# Side-chain substitutions in a nanobody against a DUF2815 domain-containing protein

A phenylalanine in a loop is the most distinctive residue of this site on the target, a DUF2815 domain-containing protein. Nearby strands present a tryptophan and several charged side chains. All structures and changes in binding described here were predicted by computation, and none was measured.

Target sequence: MKIKLKDVRLAFPQLFEAKSVNGGAEAFSASFIMGPNHPSIAEVNAAIEQVAKDKWGAKSADILKGLRAQDRVCLHNGDTKTQYEGFEGNFFVSTSSKIRPLVADKDGSALSPSDGKPYSGCYVYATIELWAQDNSFGKRVNAEVKTVQFFRDGDAFTGGSRPADPDDIEDLTAGADAGALA

Starting nanobody: QVQLVESGGGLVQAGGSLRLSCAASGFTDIVLEEGWYRQAPGKEREFVAAIDFFEGSTYYADSVKGRFTISRDNAKNTVYLQMNSLKPEDTAVYYCAVNVYSGTGTPSSEIYWGQGTQVTVSS

A model of the two together, with the target as the first chain:
Amino acid sequence: MKIKLKDVRLAFPQLFEAKSVNGGAEAFSASFIMGPNHPSIAEVNAAIEQVAKDKWGAKSADILKGLRAQDRVCLHNGDTKTQYEGFEGNFFVSTSSKIRPLVADKDGSALSPSDGKPYSGCYVYATIELWAQDNSFGKRVNAEVKTVQFFRDGDAFTGGSRPADPDDIEDLTAGADAGALA
Amino acid sequence: QVQLVESGGGLVQAGGSLRLSCAASGFTDIVLEEGWYRQAPGKEREFVAAIDFFEGSTYYADSVKGRFTISRDNAKNTVYLQMNSLKPEDTAVYYCAVNVYSGTGTPSSEIYWGQGTQVTVSS
């Protein structure tokens, strides 16, 4: 099930080049941070419920209660990530893909790494696809990133090397770094 | 392709400890989870523990919760199962497994299995 996240904060983007994360296979990835009152939280929850209902039918509500308690849905509590800027007090959606997502500017034109955006800490629109896993590892609701569109600037997250707002970036930048922590 | 090599099995007395290792190589797909399953003679393979590859969340079967701990060394691509307070009921072949994302159009997943390592807990 495809949904659009609107004006969400980008974290740990690997959008232009697939990279090995935690020593695993190369993947494209991103996290999308939402404040506790962000309207996209309700849309993500509705999509999780619909995907679960399509997969597990009448038992889906009870199954989801268990999955949410075990952190086995793509919508996570940011209080589990307090070591990283931007997560505490918020929610986030974790995503990955084998296929390079479409990455666009606000006007819909394609972006490349040399454009310096989107970056960790900026705000984006994103299309994600939610899907239900049911195998020997058990049940999950996962998300794949399909598109990321730059929307507006934000304060850069520290701990990743990237261009940020001009005054801060010019004092701190040491080169062309794409900030990603995973 | 993905290769999973278990080690650390053996014979141990009840109340003892063992540490299983699973070295992984040849990843060509996105790993979603890594974990351990076990199969005792005459029984079906059962879930023991898993760790989420990216988020690091851990999951345990009720029968091992509080006694077993799963962890991952990302630099070595190795998953560990620390087994404490072992019981004769823990006697089984222990399998390392990975759940990988295999979607190219429609999202899906596949499971790869190790060869297994024997754990025997004597009374």
């Amino acid at each position: 099930m495809k949904i659009k996240l609107k004006d969400v904060r980008l974290a740990f983007p690997q959008l232009f080049e697939a990279k090995s994360v935690n020593g695993g296979a190369e993947a494209f990835s991103a996290s999308f941070i939402m404040g506790p009152n962000h309207p996209s939280i309700a849309e993500v929850n509705a999509a999780i419920e619909q995907v679960a209902k399509d997969k597990w039918g009448a038992k889906s509500a009870d199954i989801l209660k268990g999955l949410r308690a075990q952190d086995r849905v793509c919508l996570h509590n940011g209080d589990t990530k307090t070591q990283y800027e931007g997560f505490e007090g918020n929610f986030f959606v974790s995503t990955s893909s084998k296929i390079r997502p479409l990455v666009a500017d606000k006007d819909g034109s394609a972006l490349s790494p040399s454009d310096g955006k989107p970056y960790s800490g900026c705000y984006v629109y994103a299309t994600i696809e939610l899907w239900a896993q049911d195998n020997s590892f058990g049940k999950r609701v996962n998300a794949e990133v399909k598109t990321v569109q730059f929307f507006r600037d934000g304060d850069a997250f520290t701990g990743g090397s990237r261009p940020a707002d001009p005054d801060d970036i010019e004092d701190l930048t040491a080169g062309a770094d794409a900030g990603a922590l995973a | 392709q993905v290769q999973l090599v278990e080690s650390g099995g053996g014979l141990v007395q009840a109340g003892g400890s063992l540490r299983l290792s699973c070295a992984a190589s040849g990843f060509t797909d996105i790993v979603l989870e890594e974990g351990w399953y076990r199969q005792a003679p005459g029984k079906e393979r059962e879930f023991v523990a898993a760790i989420d590859f990216f988020e690091g969340s851990t999951y345990y079967a009720d029968s091992v919760k509080g006694r077993f701990t799963i962890s991952r060394d990302n630099a070595k691509n190795t998953v560990y199962l620390q087994m404490n307070s072992l019981k004769p009921e823990d006697t089984a072949v222990y399998y390392c497994a990975v759940n990988v994302y295999s979607g190219t159009g429609t999202p899906s997943s596949e499971i790869y299995w190790g060869q297994g390592t024997q754990v025997t807990v004597s009374s």

Numbering is sequential along each chain, not by an antibody scheme. All substitutions were in the nanobody, and each design was built on and compared with the incumbent, the best design up to that point.

## 1. p.Ala97Tyr and p.Thr104Leu

Applied to the starting nanobody, p.Ala97Tyr with p.Thr104Leu was predicted to disfavor binding. In CDR3, Ala97 had packed against target Phe137, whereas Thr104 had no persistent partner. The variant could not be placed reliably on the target. Tyrosine may have crowded the space beside Phe137, but the two effects were not separated.

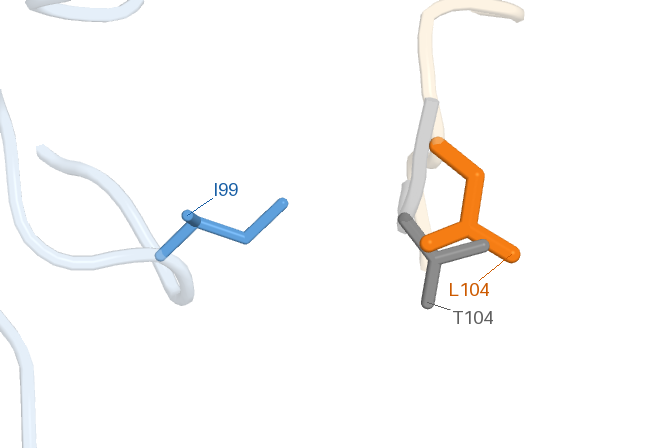
The p.Thr104Leu site near target Ile99, overlaid on the earlier pose, with the old side chain gray, the new one orange and target residues blue. Dashes in these pictures mark polar contacts in a single prediction; some don't hold up in repeat predictions, and the text doesn't count them.

## 2. p.Phe53Gln and p.Ala97Arg

The variant carrying p.Phe53Gln and p.Ala97Arg behaved in the model as a compromised binder. Phe53 of CDR2 had lain against target Asn22 and Gly24, with a backbone hydrogen bond to Asn22. No dependable complex emerged. Bulk at position 97 was again a plausible cause, although glutamine at 53 could have contributed.

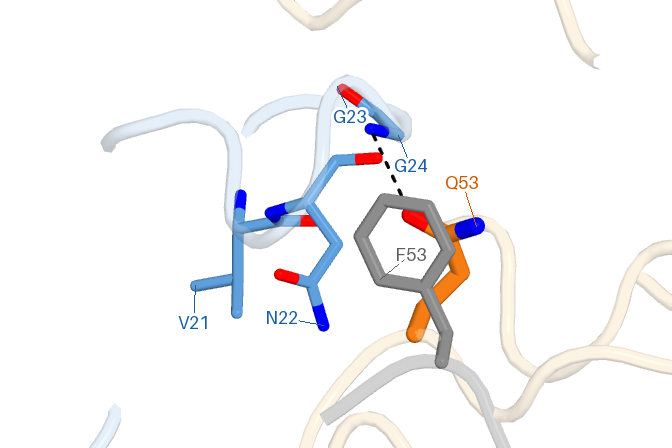
The p.Phe53Gln site with target Val21, Asn22, Gly23 and Gly24.

## 3. p.Gly35Val and p.Val98Ile

Under p.Gly35Val with p.Val98Ile, predicted binding was impaired. Gly35 in CDR1 and Val98 in CDR3 had each only grazed target Phe137, and the variant's placement was uncertain. Both substitutions added volume near that ring, so either might have obstructed it.

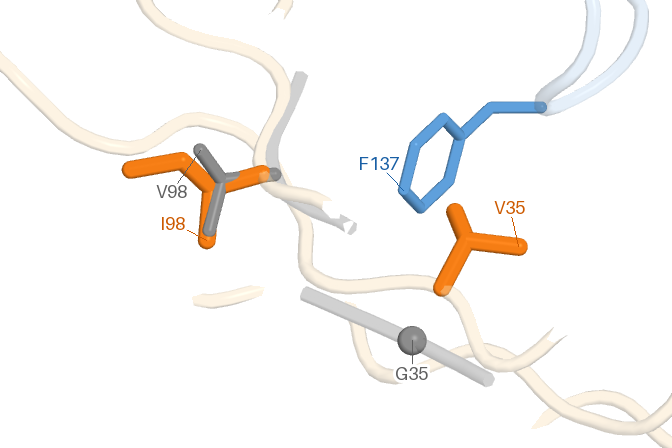
The p.Gly35Val and p.Val98Ile sites with target Phe137, overlaid on the earlier pose.

## 4. p.Asp29Tyr

Variant p.Asp29Tyr showed a loss in computed affinity. Asp29 of CDR1 had formed a salt bridge with target Lys98, which a neutral tyrosine cannot reproduce. The new binding mode was unresolved, but the result suggested that this charge pair helped anchor the loop.

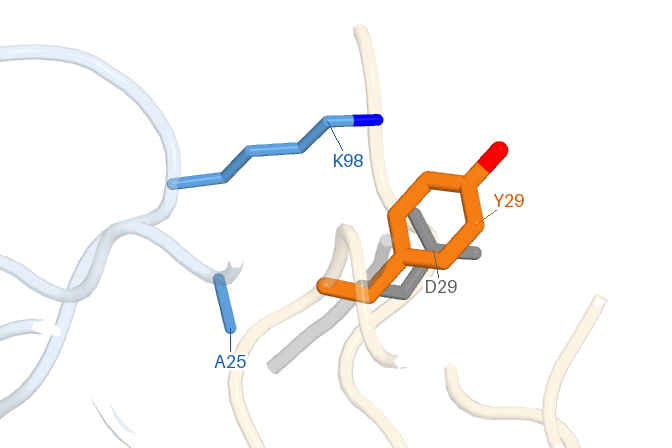
The p.Asp29Tyr site with target Ala25 and Lys98.

## 5. p.Gly35Ala

Applied to the incumbent, p.Gly35Ala was expected to disfavor binding. A single methyl group, added where glycine had skimmed target Phe137, left the model without a reliable complex. The glycine may have made room for the ring, or permitted a backbone shape that alanine adopts less readily.

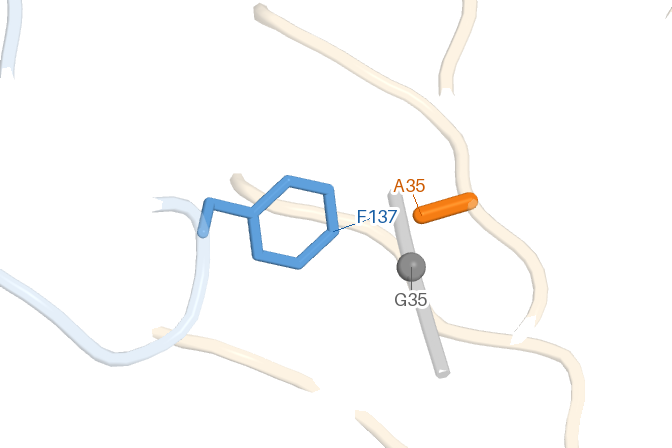
The p.Gly35Ala site with target Phe137.

## 6. p.Gly35Gln

Variant p.Gly35Gln was modelled as a poorer binder, and its orientation on the target remained uncertain. A flexible polar side chain thus fared like the nonpolar ones in place of the glycine beside target Phe137. Position 35 appeared to favor having no side chain at all. After this design the starting nanobody was still the incumbent.

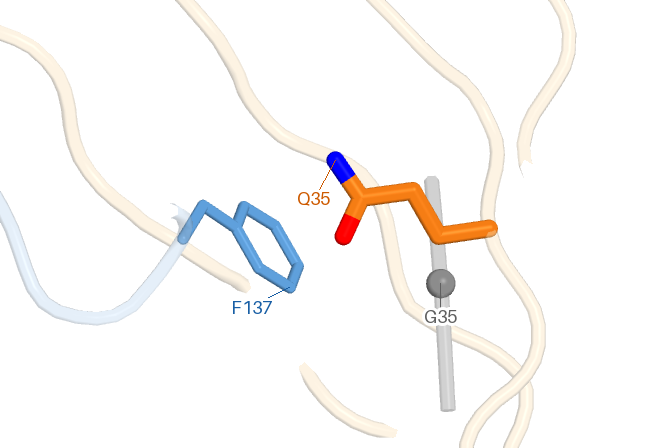
The p.Gly35Gln site with target Phe137.

## 7. p.Ile111Val

Under p.Ile111Val, predicted binding improved. Ile111 of CDR3 had packed against target Asn135, Ser136 and Phe137, and the shorter valine gave up only Ser136. Elsewhere, binder Tyr59 gained a hydrogen bond to target Arg140, and binder Arg72 and Asn74 engaged target Gly23, while packing on target Val21 and Gln70 was lost. Removing a methyl group may have let the Phe137 loop seat more comfortably. This design became the incumbent.

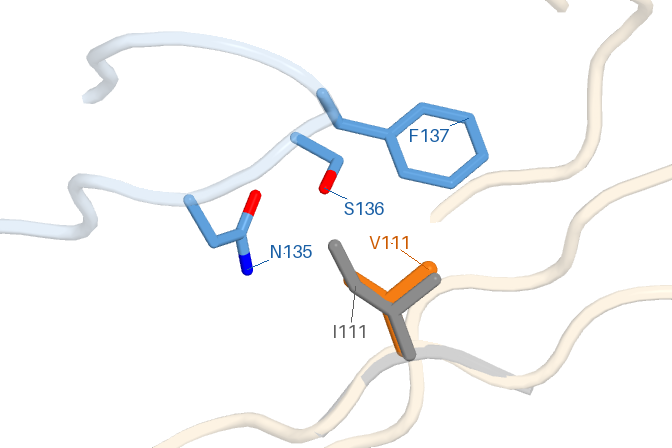
The p.Ile111Val site with target Asn135, Ser136 and Phe137.

## 8. p.Asn99Leu

Variant p.Asn99Leu showed a large loss in computed affinity. Asn99 of CDR3 had hydrogen-bonded to target Gln133 and Asn135 while resting against Phe137. No trustworthy complex was obtained with leucine, which is similar in shape but cannot form side-chain hydrogen bonds. The target's amides probably needed a polar partner here, despite the neighboring ring.

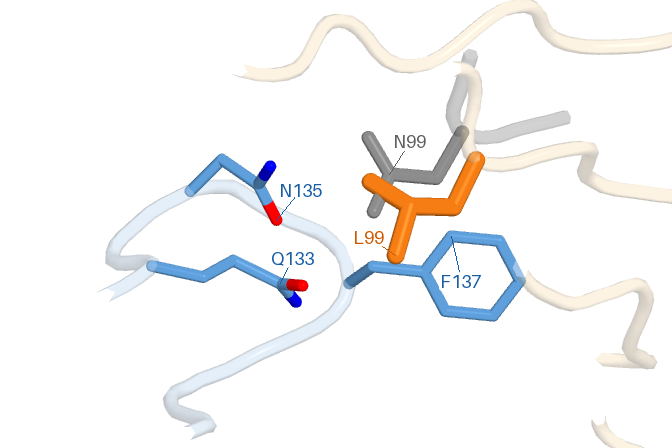
The p.Asn99Leu site with target Gln133, Asn135 and Phe137.

## 9. p.Tyr59Asp

Applied to the incumbent, p.Tyr59Asp was predicted to disfavor binding strongly. Tyr59 of CDR2 had packed on target Arg72 and hydrogen-bonded to target Arg140 and the backbone of Asp71. The variant had no well-defined binding mode. Although aspartate might seem suited to the arginines, it probably lacked the ring's reach and surface, and may have repelled Asp71.

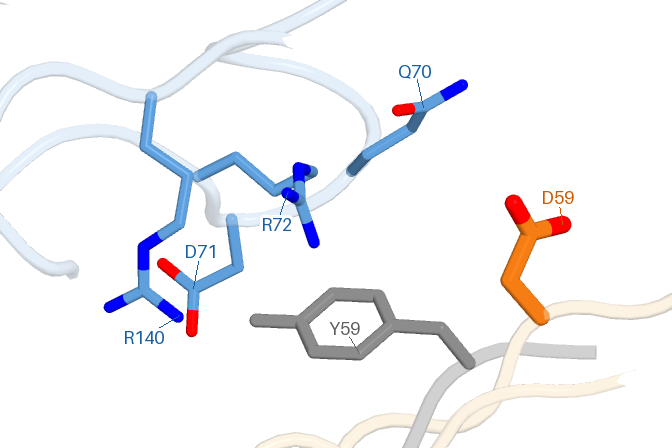
The p.Tyr59Asp site with target Gln70, Asp71, Arg72 and Arg140.

## 10. p.Tyr101Gln

Variant p.Tyr101Gln behaved in the model as an improved binder. Tyr101 of CDR3 had hydrogen-bonded to target Glu144, whereas glutamine packed on target Trp131. Binder Thr28 gained a backbone hydrogen bond to target Lys98, and binder Ile30 and Pro107 reached target Ser96 and Glu144, respectively. The Arg140 and Gly23 contacts gained in design 7 disappeared. A slimmer polar residue may have allowed CDR1 and CDR3 to settle closer. The substitution was carried forward.

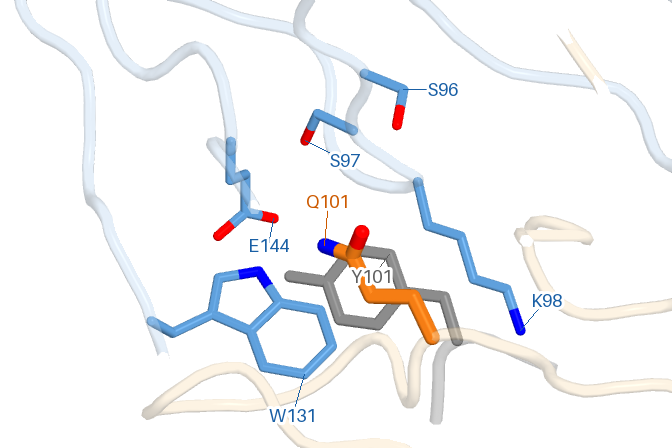
The p.Tyr101Gln site with target Ser96, Ser97, Lys98, Trp131 and Glu144.

## 11. p.Phe53Val and p.Phe54Ile

Under p.Phe53Val with p.Phe54Ile, predicted binding improved. In CDR2, Val53 kept the backbone hydrogen bond to target Asn22 but lost the ring's packing on Asn22 and Gly24. Ile54, like the phenylalanine before it, lay against target Val21. Binder Gln101 acquired a hydrogen bond to target Glu144, while packing on target Ala25 and Phe92 lapsed. The rings were evidently dispensable, though the gain could not be assigned to either substitution. Both were retained.

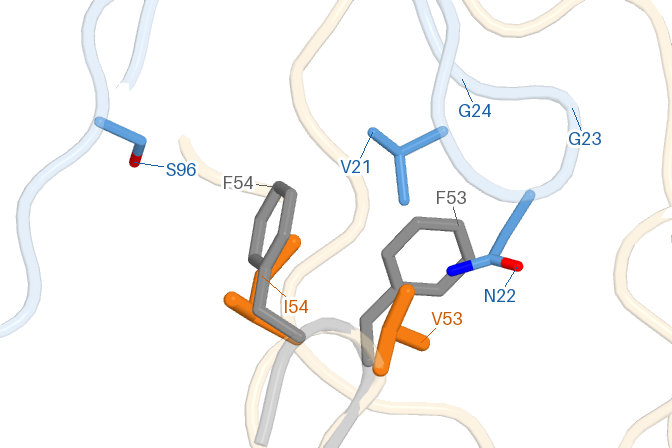
The p.Phe53Val and p.Phe54Ile sites with target Val21, Asn22, Gly23, Gly24 and Ser96.

## 12. p.Gln101Leu

Variant p.Gln101Leu showed a steep loss in computed affinity. Leucine still packed on target Trp131 and added Ser97 and Lys98, but could not hydrogen-bond to Glu144. Binder Thr28 and Ile30 lost the contacts gained in design 10, and new packing by binder Tyr37 and Glu55 did not compensate. Since tyrosine and glutamine can both donate a hydrogen bond, polarity seemed to matter more here than added nonpolar contact.

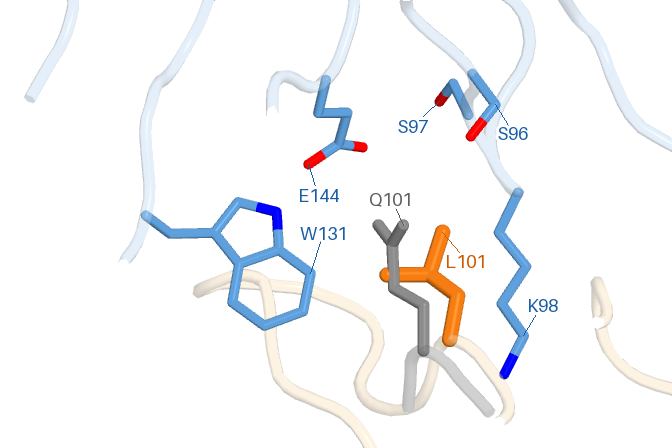
The p.Gln101Leu site with target Ser96, Ser97, Lys98, Trp131 and Glu144.

## 13. p.Val31Ile and p.Ser108Thr

Applied to the incumbent, p.Val31Ile with p.Ser108Thr was predicted to favor binding. Before and after, position 31 in CDR1 only brushed target Gly24, and position 108 in CDR3 only brushed target Trp131. The contacts therefore explained neither the gain nor which substitution produced it. The pair was carried forward.

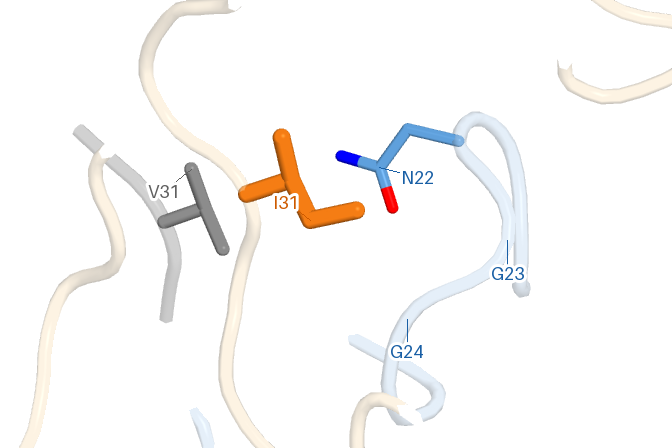
The p.Val31Ile site with target Asn22, Gly23 and Gly24.

## 14. p.Thr104Arg

Variant p.Thr104Arg was modelled as roughly equivalent to the incumbent. Thr104 of CDR3 had made marginal contact with target Ile99, and arginine found no lasting partner. The position probably faced mostly solvent, where a long charged side chain costs little. Threonine was kept.

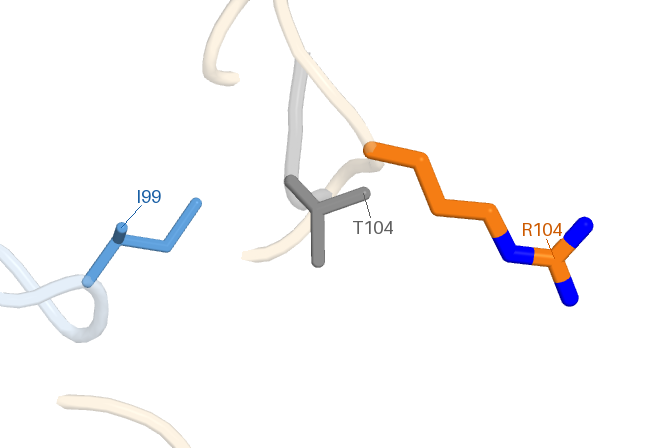
The p.Thr104Arg site with target Ile99.

## 15. p.Pro107Arg

Under p.Pro107Arg, predicted binding was severely impaired. Pro107 of CDR3 had packed on target Trp131 and Glu144. Arginine kept the Trp131 contact and formed salt bridges with target Glu129 and Glu144, but approached the like charge of target Lys146. Hydrogen bonds from binder Gln101 to Glu144 and from binder Tyr59 to the backbone of target Gln70 were lost. Repulsion, competition for Glu144 or loss of proline's rigidity may have outweighed the new charge pairs.

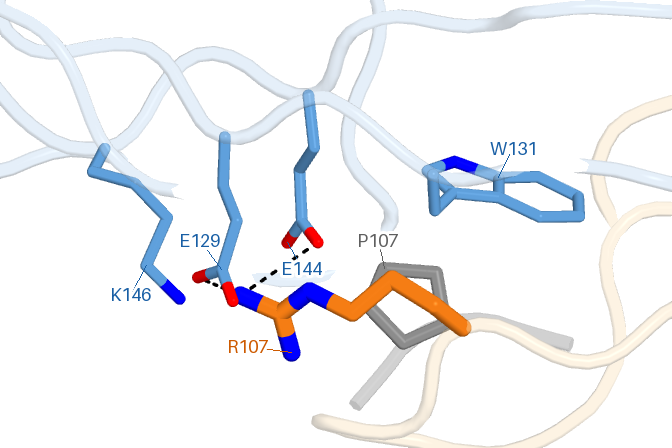
The p.Pro107Arg site with target Glu129, Trp131, Glu144 and Lys146.

## 16. p.Ser57Thr

Variant p.Ser57Thr showed a gain in computed affinity. Ser57 of CDR2 had hydrogen-bonded to target Asp71, which threonine scarcely contacted, so the local interaction did not account for the result. Threonine's preference for extended backbone might have steadied CDR2. This design became the incumbent.

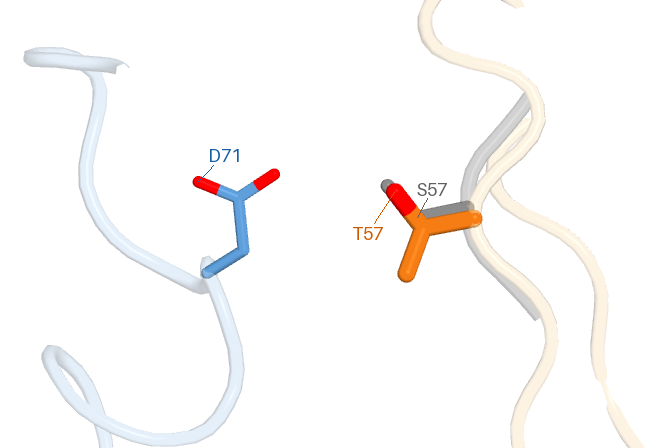
The p.Ser57Thr site with target Asp71.

## The final design and the preferences of the site

Design 16 was the best overall, with a confidently modelled interface and predicted binding far better than that of the starting nanobody. It carried p.Val31Ile, p.Phe53Val, p.Phe54Ile, p.Ser57Thr, p.Tyr101Gln, p.Ser108Thr and p.Ile111Val.

Final nanobody: QVQLVESGGGLVQAGGSLRLSCAASGFTDIILEEGWYRQAPGKEREFVAAIDVIEGTTYYADSVKGRFTISRDNAKNTVYLQMNSLKPEDTAVYYCAVNVQSGTGTPTSEVYWGQGTQVTVSS

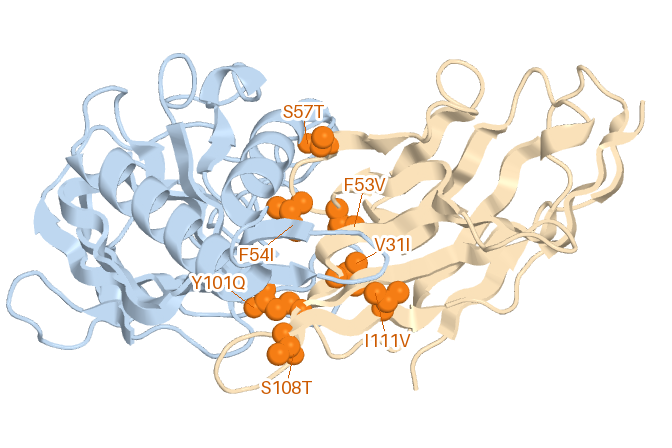
The final complex, with the target pale blue, the nanobody pale orange and the side chains that differ from the start as orange spheres.

The predictions favored a close fit around target Phe137, provided by binder Glu33, Tyr37, Ala50, Ala97, Asn99 and Val111. Glycine was preferred at 35 and valine over isoleucine at 111. Alanine seemed suited to 97, although larger residues were tested there only alongside other substitutions.

The favored binder also matched the target's polar groups. Its Asp29 paired with target Lys98, its Asn99 with target Gln133 and Asn135, and its Gln101 with target Glu144. Tyrosine at 59 supplied a ring against target Arg72, and proline at 107 a compact, uncharged surface against target Trp131. Salt bridges from binder Glu33 and Asp52 to the target's arginines, and from binder Glu55 to target Lys81, were present at the start and the end but went untested. Branched aliphatic residues sufficed at 53 and 54, threonine was preferred to serine at 57, and 104 tolerated arginine.

The predictions argued against added bulk beside Phe137, leucine in place of the amides at 99 and 101, removal of the charge at 29 or the ring at 59, and a positive charge at 107 near target Lys146.